Fitting a nanobody to a Streptomyces DUF5133 protein

This site posed a problem of mixed chemistry. Its helices and loops set nonpolar side chains beside hydroxyls and charged groups, and a binder covering such a surface pays for every polar group it takes away from water without supplying a partner. The target was a DUF5133 domain-containing protein from Streptomyces, and the binder was a nanobody. All the structures and binding effects here were computed, and none was measured.

The target sequence: MVLEPDPNVVRELVHRYDALTAPDVPRADASTRTRLEGIVYTLRVLTGAGDESKALSAARGLVSGRDGGPHSS

The starting nanobody: EVQLVESGGGVVQPGRSLRLSCAASGFTISKSDMHWVRQAPGKGLEWIGNIYPEGNTQYNPSLKSLVTISRDDSTNTLYLQMNSLRAEDTAIYYCARFTFKRDSSGSSDRLTSYWGKGTLVTVSS

Here is the predicted structure of the unmutated complex.
């Protein structure tokens, strides 16, 4: 069974990652680090990437690589 | 041996609610990233959402208002609550565990997936 990445799902996860890694968010908080690890792990699952760096790159590509123009077609 | 067994499917009327169960064995669900996925007749797999070990959840934005994922650690059981069911929610519903394992070469992580047999939900008047 193979999941294909849904751009809307990936966009939501990247949005949450960016919110938690914003410069004004305390990174020392263990809860924040744990949430980030979970988001990254889920992005690795959805993109099929074997490591964090590749998963984030693939995810951002999906979000920014959407048509950007008119819906569908 | 990792096993996942879904239950609770059946025929329900539109507008009703249904809770599905996934009994897990061979691992501890509270230490795993657990997922629900569905497949409507003649369609591809659709990711519903997941629950992290810490209890945080993520949902497919198109389903977010209709579903809730939870678990009971004492019974090692994952749940999917579905509300306001519609005909398009007719599908086989699977629980899944995804892990990464270092491949046999030792050079990269490989996605490994464990799936249940699924449970059929039919939304019909």
């Amino acid at each position: 069974m193979v999941l294909e990445p849904d751009p809307n799902v990936v966009r939501e996860l990247v949005h949450r990652y960016d919110a938690l890694t914003a410069p004004d968010v305390p990174r020392a908080d263990a809860s924040t680090r744990t949430r980030l690890e979970g988001i990254v792990y889920t992005l690795r699952v959805l993109t099929g990437a074997g490591d964090e760096s590749k998963a984030l790159s693939a995810a951002r590509g999906l979000v920014s690589g959407r048509d950007g123009g008119p819906h569908s077609s | 041996e990792v096993q996942l067994v879904e239950s609770g499917g059946g025929v329900v009327q539109p507008g009703r609610s249904l809770r599905l169960s996934c009994a897990a064995s061979g691992f501890t669900i509270s230490k795993s990233d657990m997922h629900w996925v569905r497949q409507a007749p003649g369609k591809g797999l659709e990711w519903i959402g997941n629950i992290y070990p810490e209890g945080n959840t993520q949902y497919n934005p198109s389903l977010k208002s209709l579903v809730t994922i939870s678990r009971d650690d004492s019974t090692n059981t994952l749940y999917l609550q579905m509300n306001s069911l519609r005909a398009e929610d007719t599908a086989i519903y699977y629980c899944a565990r995804f892990t990464f394992k270092r491949d046999s070469s030792g050079s990269s992580d490989r996605l490994t997936s464990y799936w249940g047999k699924g449970t059929l939900v039919t939304v019909s008047s």

Residues are numbered sequentially along each chain, without an antibody scheme. Each step was made on the working design, meaning the best so far, and was judged against it.

1. We began in CDR3 with F100→Y. The phenylalanine lay against target Y41, R44 and V45. The variant was predicted to perform far worse than the starting design, which we kept. It could not be placed reliably on the target, so there were no new contacts to inspect. Since tyrosine adds only a hydroxyl, the tip of this ring probably had little tolerance for extra size or polarity.

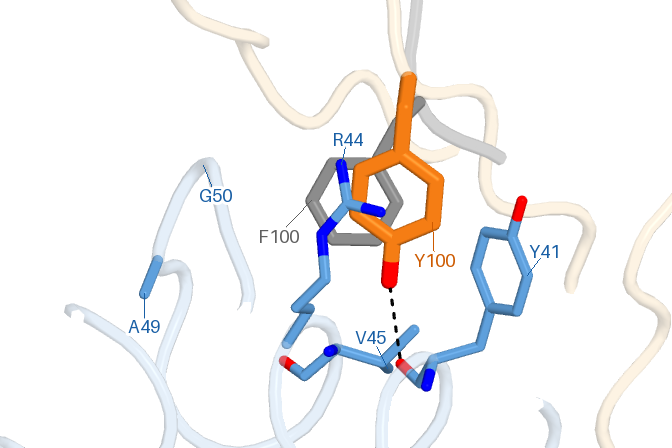
F100→Y beside target Y41, R44 and V45, with the old side chain gray, the new one orange and target residues blue. These views use one predicted model apiece and draw its polar contacts as dashes; a bond that most other predictions lack is treated as absent in the text.

2. Next came F100→V + S113→Q, replacing the same ring along with a CDR3 serine that grazed target M1. Predicted affinity declined steeply, and the pair was dropped. Again the model gave no trustworthy arrangement of the complex. Valine may have been too short to cover what the ring had covered, although this step could not separate the two substitutions.

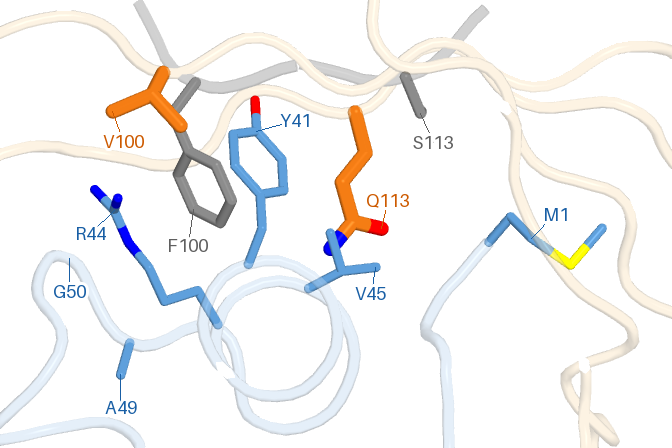
F100→V + S113→Q, shown with target M1, Y41, R44 and V45.

3. In CDR2, Q58→F replaced a glutamine that touched target L13 and R16 and hydrogen-bonded to the arginine. For modelled binding, this was strongly beneficial, and it entered the working design. The ring met target V9, E12, L13 and R16, while binder N60 gained a hydrogen bond to target D6. Covering nonpolar side chains and the carbon stems of charged ones was probably worth more than the glutamine's hydrogen bond.

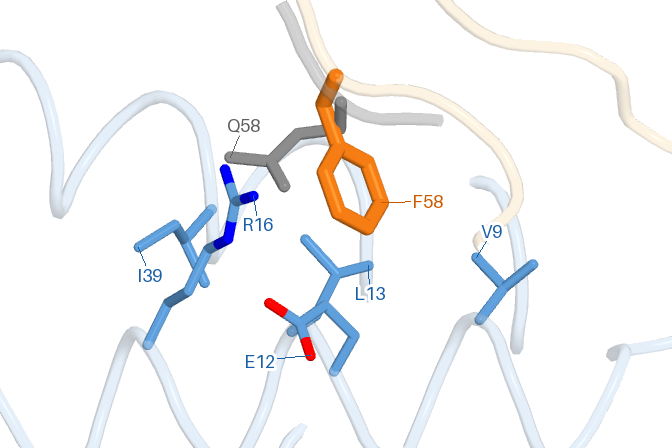
Q58→F among target V9, E12, L13, R16 and I39.

4. N56→Y enlarged a CDR2 asparagine that only brushed target R35. It yielded a binder predicted to be equivalent to the working design, and was not kept. The tyrosine hydrogen-bonded to target S31 and rested on target T34 and R35, and binder H35 reached target V45. However, binder F58 left target V9 and binder N60 lost its bond to target D6, so gains and losses may have cancelled.

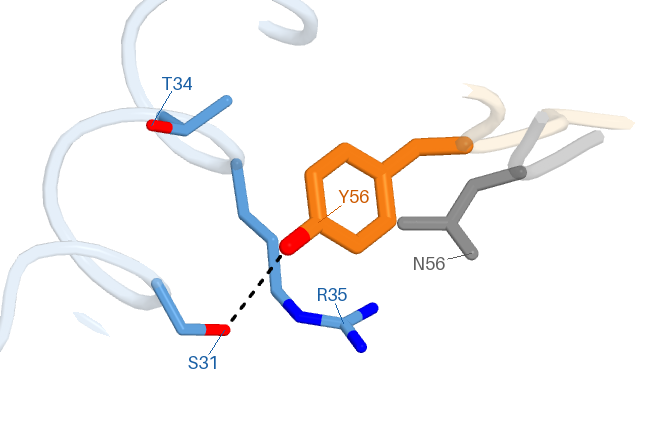
N56→Y near target S31, T34 and R35.

5. In CDR1, D33→V removed the charge from a residue lying against target Y41. The computed effect was highly unfavorable, so the aspartate stayed. Valine still touched that tyrosine, but binder Y52 lost a hydrogen bond to target T42, and binder F58 exchanged target V9 and E12 for I39. The branched side chain may have disturbed how the neighboring loop sat.

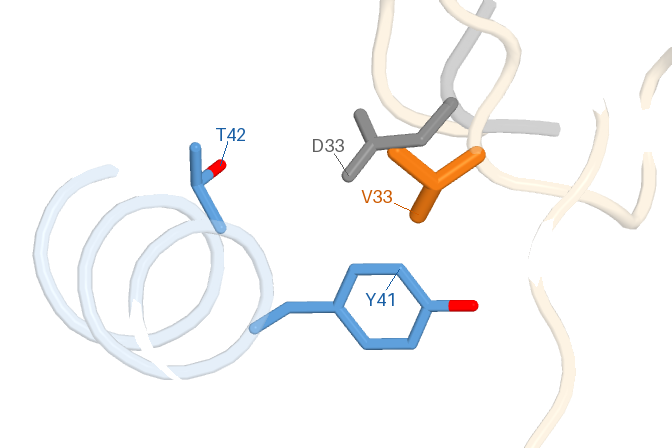
D33→V with target Y41 and T42.

6. Y52→M + E54→S changed CDR2 in two places. The tyrosine lay on target G38 and hydrogen-bonded to its backbone and to target T42, while the glutamate touched target T34. The variant performed better in the prediction and became the working design. Methionine covered target G38 and Y41, and serine scarcely reached target T34. Binder H35 gained target V45, binder F58 shifted from target V9 and E12 to G38 and I39, and binder N60 lost its bond to target D6. A flexible nonpolar chain may have suited the flat spot that glycine leaves on a helix, but neither substitution was tested alone.

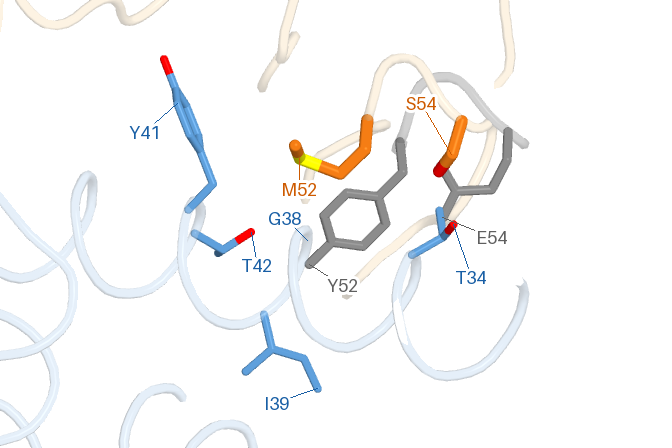
Y52→M + E54→S along target T34, G38, I39, Y41 and T42.

7. Back in CDR3, we tried S108→F + D109→N. The serine grazed target K54, and the aspartate rested on target G50. Predicted affinity showed no real departure from the working design, which stood. The phenylalanine made a backbone hydrogen bond to target R44, and the asparagine kept the glycine contact. The added ring found no steady packing, which may explain why it offered so little.

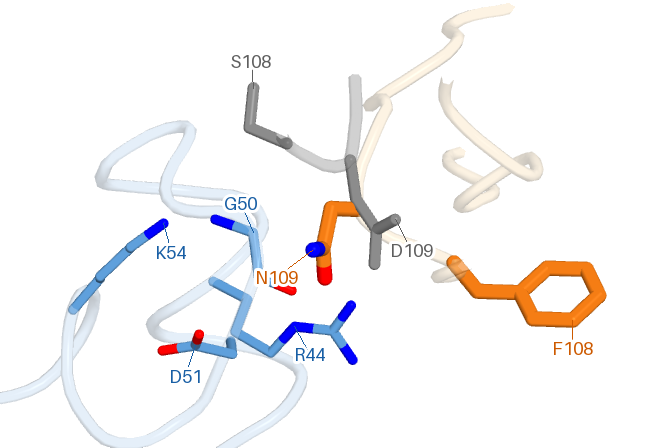
S108→F + D109→N near target R44, G50, D51 and K54.

8. N56→Y returned in the altered CDR2, where the asparagine lightly touched target T34 and R35. For modelled binding it was neutral, and we left it out. Tyrosine again lay on both residues and hydrogen-bonded to target S31, this time with no losses elsewhere. That suggested these contacts were simply worth little.

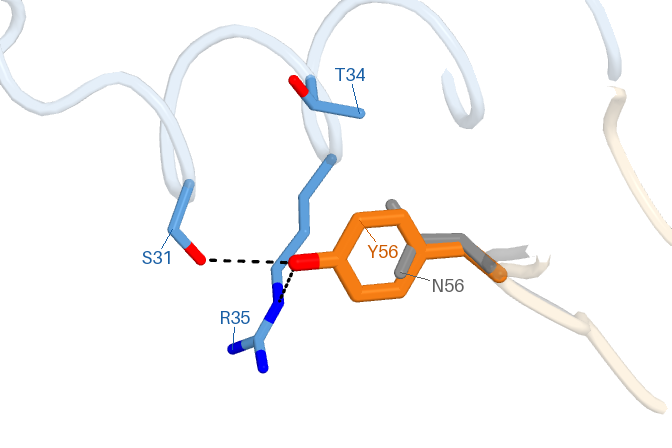
N56→Y beside target S31, T34 and R35.

9. S32→A + N56→F paired a CDR1 serine that had no stable target contact with that same asparagine. Together they yielded a binder expected to match the working design, and neither was retained. Alanine also made no lasting contact, while phenylalanine settled on target T34 and R35. A ring there seemed to add little, with or without a hydroxyl.

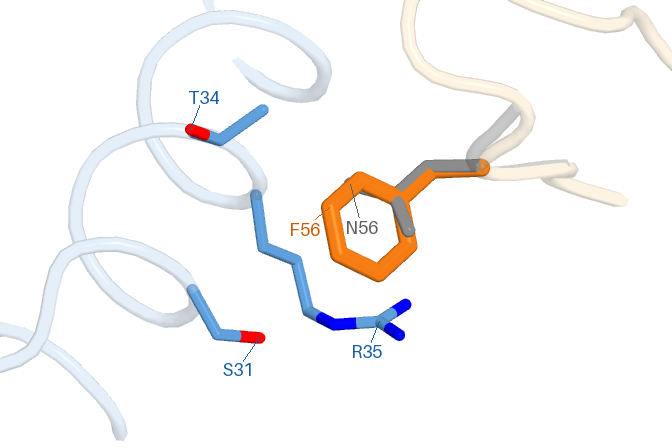
The N56→F substitution with target S31, T34 and R35.

10. D33→W put the largest side chain where aspartate met target Y41. The predicted effect was unfavorable, and it was discarded. Tryptophan spread over target E37, G38 and Y41, and binder H35 gained packing and a hydrogen bond with that tyrosine. But binder M52, F58 and L111 lost target Y41, L13 and V45, respectively, and binder E46 came near the like charge of target D6. The bulky ring probably made its contacts at its neighbors' expense.

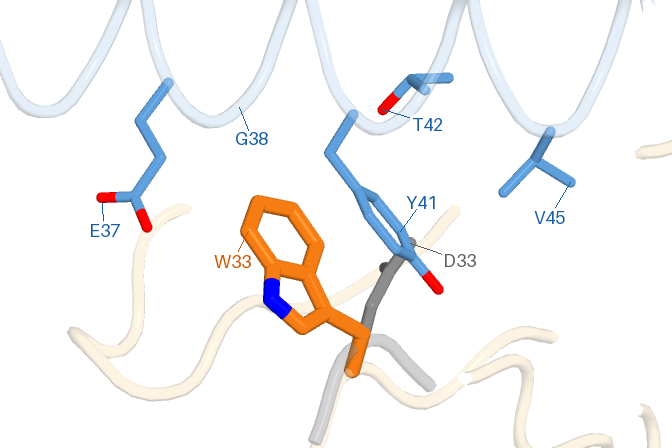
D33→W among target E37, G38, Y41, T42 and V45.

11. We then took N56→F alone, replacing the asparagine that skimmed target T34 and R35. In the model it performed on par with the working design, so nothing changed. The ring lay against both residues, and perhaps remained too exposed to water to gain much from them.

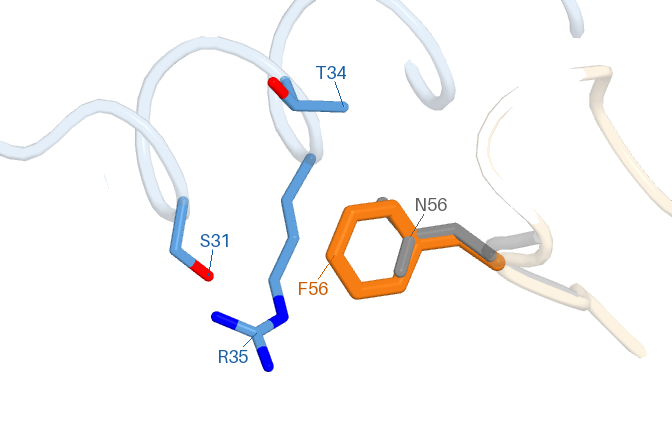
N56→F next to target S31, T34 and R35.

12. S32→A, also alone, removed the hydroxyl from a serine with no steady partner on the target. Computed affinity was essentially unchanged, and the serine stayed. Alanine found no partner either. With the previous step, this indicated that the pair in step 9 had not concealed opposing effects.

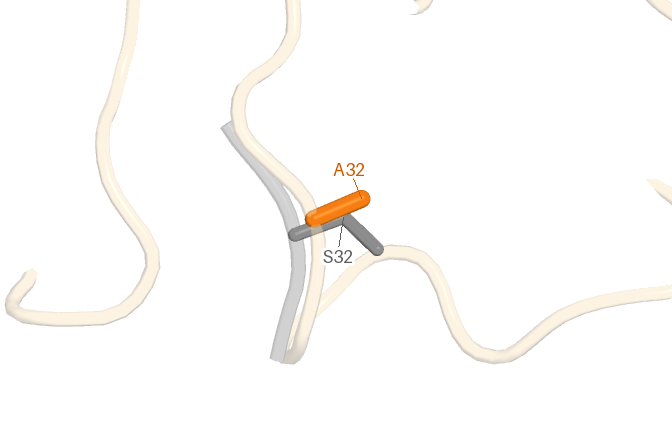
S32→A, with no target residue near enough to draw.

13. F100→Y was revisited on the current working design, whose ring still lay against target Y41, R44 and V45. For predicted binding it was severely detrimental, and phenylalanine remained. This time the contacts could be read: tyrosine touched target Y41, R44 and A49 and hydrogen-bonded to the backbone of the latter two, but no longer covered target V45. Satisfying the hydroxyl may have drawn the ring out of a nonpolar seat that mattered more than the new bonds.

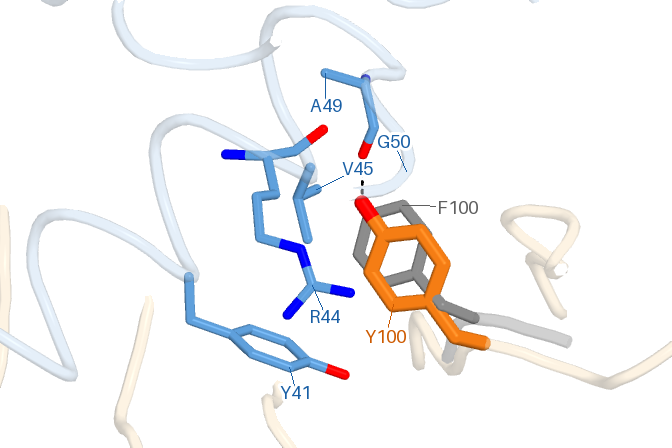
F100→Y among target Y41, R44, V45, A49 and G50.

14. S108→N exchanged one small polar residue for another where CDR3 brushed target K54. It yielded a binder of about the same expected affinity and was not adopted. Asparagine made the same glancing contact, as one might expect at the margin of an interface.

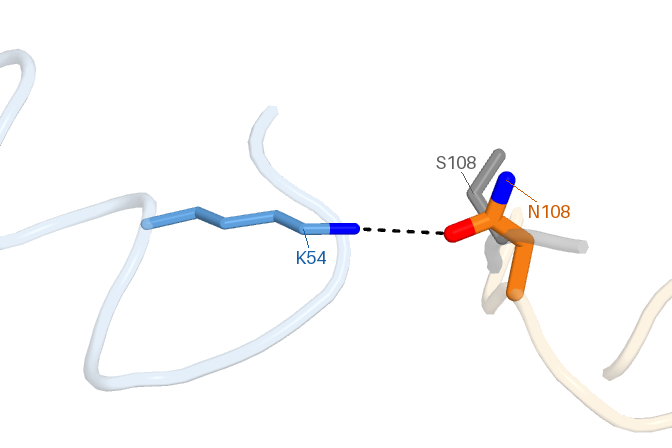
S108→N near target K54.

15. D33→P replaced the aspartate against target Y41 with a residue that restricts the backbone. The computed effect was favorable, and proline joined the working design. It kept that contact, while binder H35 gained packing and a hydrogen bond with target Y41, and binder N56 bonded to target T34. Binder F58 lost target L13, and binder L111 lost target V45. Tryptophan had recruited the histidine too, and valine had also removed the charge, so neither change sufficed as an explanation. Proline perhaps held CDR1 in a useful shape without crowding its neighbors.

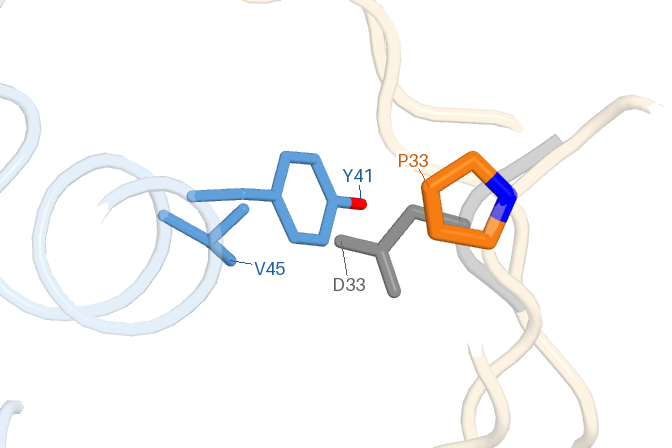
D33→P with target Y41 and V45.

16. H35→V shortened that CDR1 histidine, which now hydrogen-bonded to target Y41 and lay against both it and target V45. The variant was predicted to perform far worse than the working design and was set aside. Valine kept only the packing with the tyrosine. Binder W47 lost target L3 and binder N56 lost its bond to target T34, although binder L45 gained a backbone bond with target E4. Histidine probably supplied both reach and a polar partner that valine lacked.

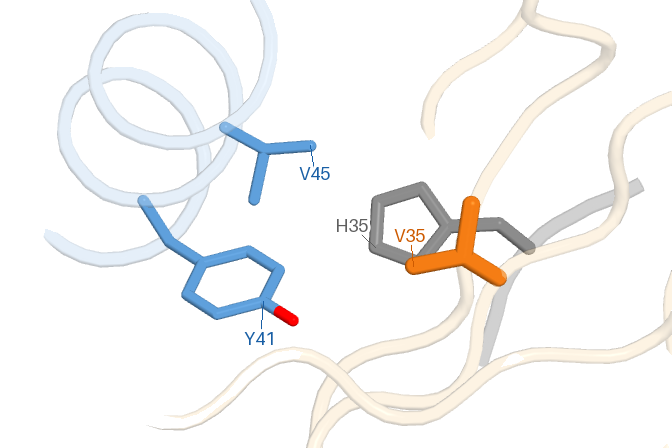
H35→V beside target Y41 and V45.

17. F58→Y + F98→G altered two rings. The first touched target R16, R35, G38 and I39; the second, in CDR3, covered target L3 and V45 and made a backbone hydrogen bond to target Y41. Predicted affinity fell sharply, so both phenylalanines stayed. Tyrosine kept target G38 and I39 and bonded to the backbone of target R35, while glycine retained only the backbone bond. Binder L111 regained target V45, and binder N56 lost its hydrogen bond. The gap left at position 98 was a plausible cause, but the added hydroxyl could have contributed.

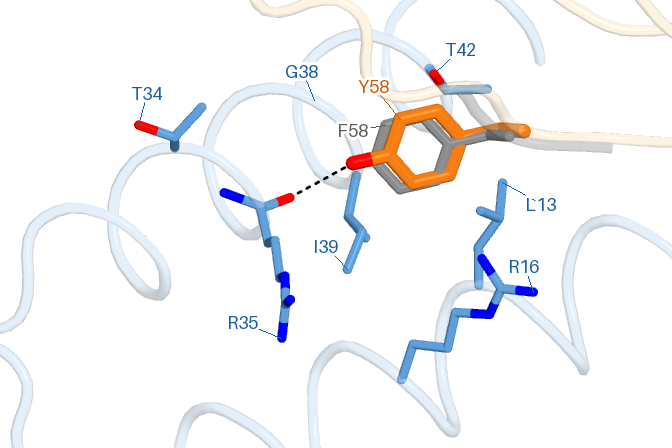
The F58→Y substitution with target L13, R16, R35, G38 and I39.

18. N56→F was tried again, now that the asparagine hydrogen-bonded to target T34. For modelled binding it was neutral, and the asparagine remained. The ring traded that bond for packing on target T34 and R35, apparently an even exchange.

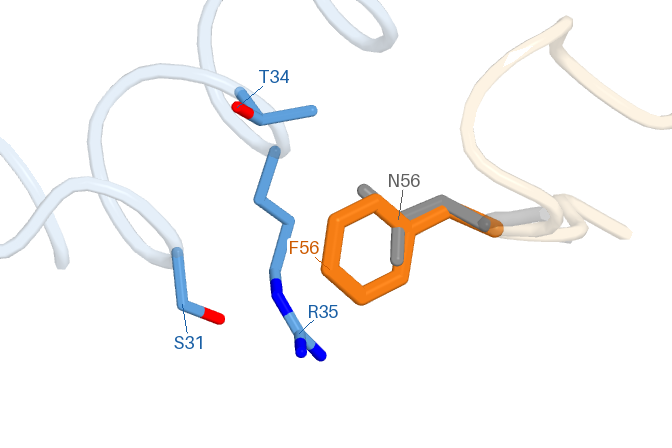
N56→F shown against target S31, T34 and R35.

19. F58→L put an aliphatic side chain in place of the ring on target R16, R35, G38 and I39. It yielded a binder predicted to be equivalent to the working design, which therefore stood. Leucine touched target L13, R16 and I39, and binder N56 lost its bond to target T34. This position seemed to need nonpolar bulk more than aromaticity.

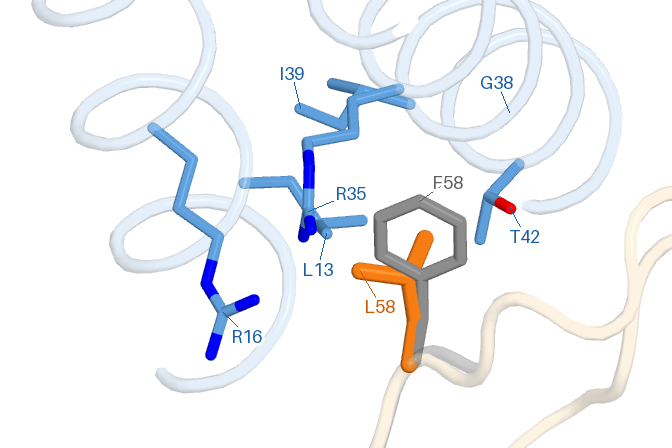
F58→L among target L13, R16, R35, G38 and I39.

The best design overall was the one from step 15, carrying D33→P + Y52→M + E54→S + Q58→F. It was predicted to bind far better than the start, and its interface was modelled with confidence.

Its sequence: EVQLVESGGGVVQPGRSLRLSCAASGFTISKSPMHWVRQAPGKGLEWIGNIMPSGNTFYNPSLKSLVTISRDDSTNTLYLQMNSLRAEDTAIYYCARFTFKRDSSGSSDRLTSYWGKGTLVTVSS

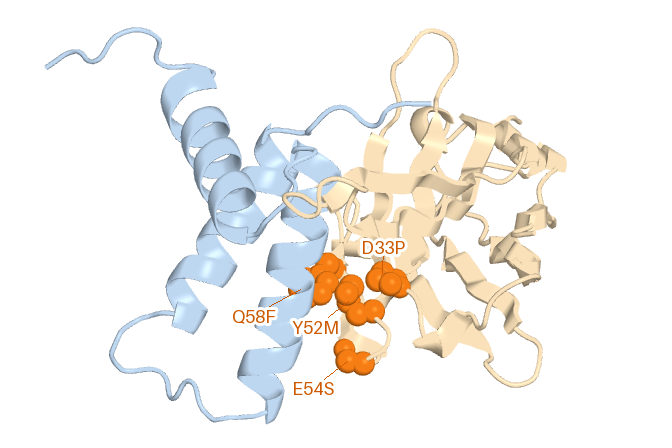
The whole final complex, with the target pale blue, the binder pale orange and the side chains that differ from the start as orange spheres.

So what did this target want? The predictions favored a close fit around target Y41 and V45, supplied by phenylalanine at binder position 100, a hydrogen-bonding histidine at 35, proline at 33 and probably phenylalanine at 98. In CDR2 they favored a sizeable nonpolar residue at 58, either phenylalanine or leucine, and methionine at 52 together with serine at 54. Binder framework residues V37, L45, W47, Y94 and W115 covered the target's nonpolar N-terminus, and binder N50 hydrogen-bonded to target T42, though no step tested those positions.

The predictions argued against tyrosine at binder position 100, valine at 35, and valine or tryptophan at 33. Shrinking the rings at 98 or 100 also looked costly, on the evidence of paired substitutions only. The substitutions tried at 32, 56, 108 and 109 made little difference, even when they added contacts. On this surface, the predictions favored well-seated nonpolar side chains, and an extra hydrogen bond was no assurance of a better design.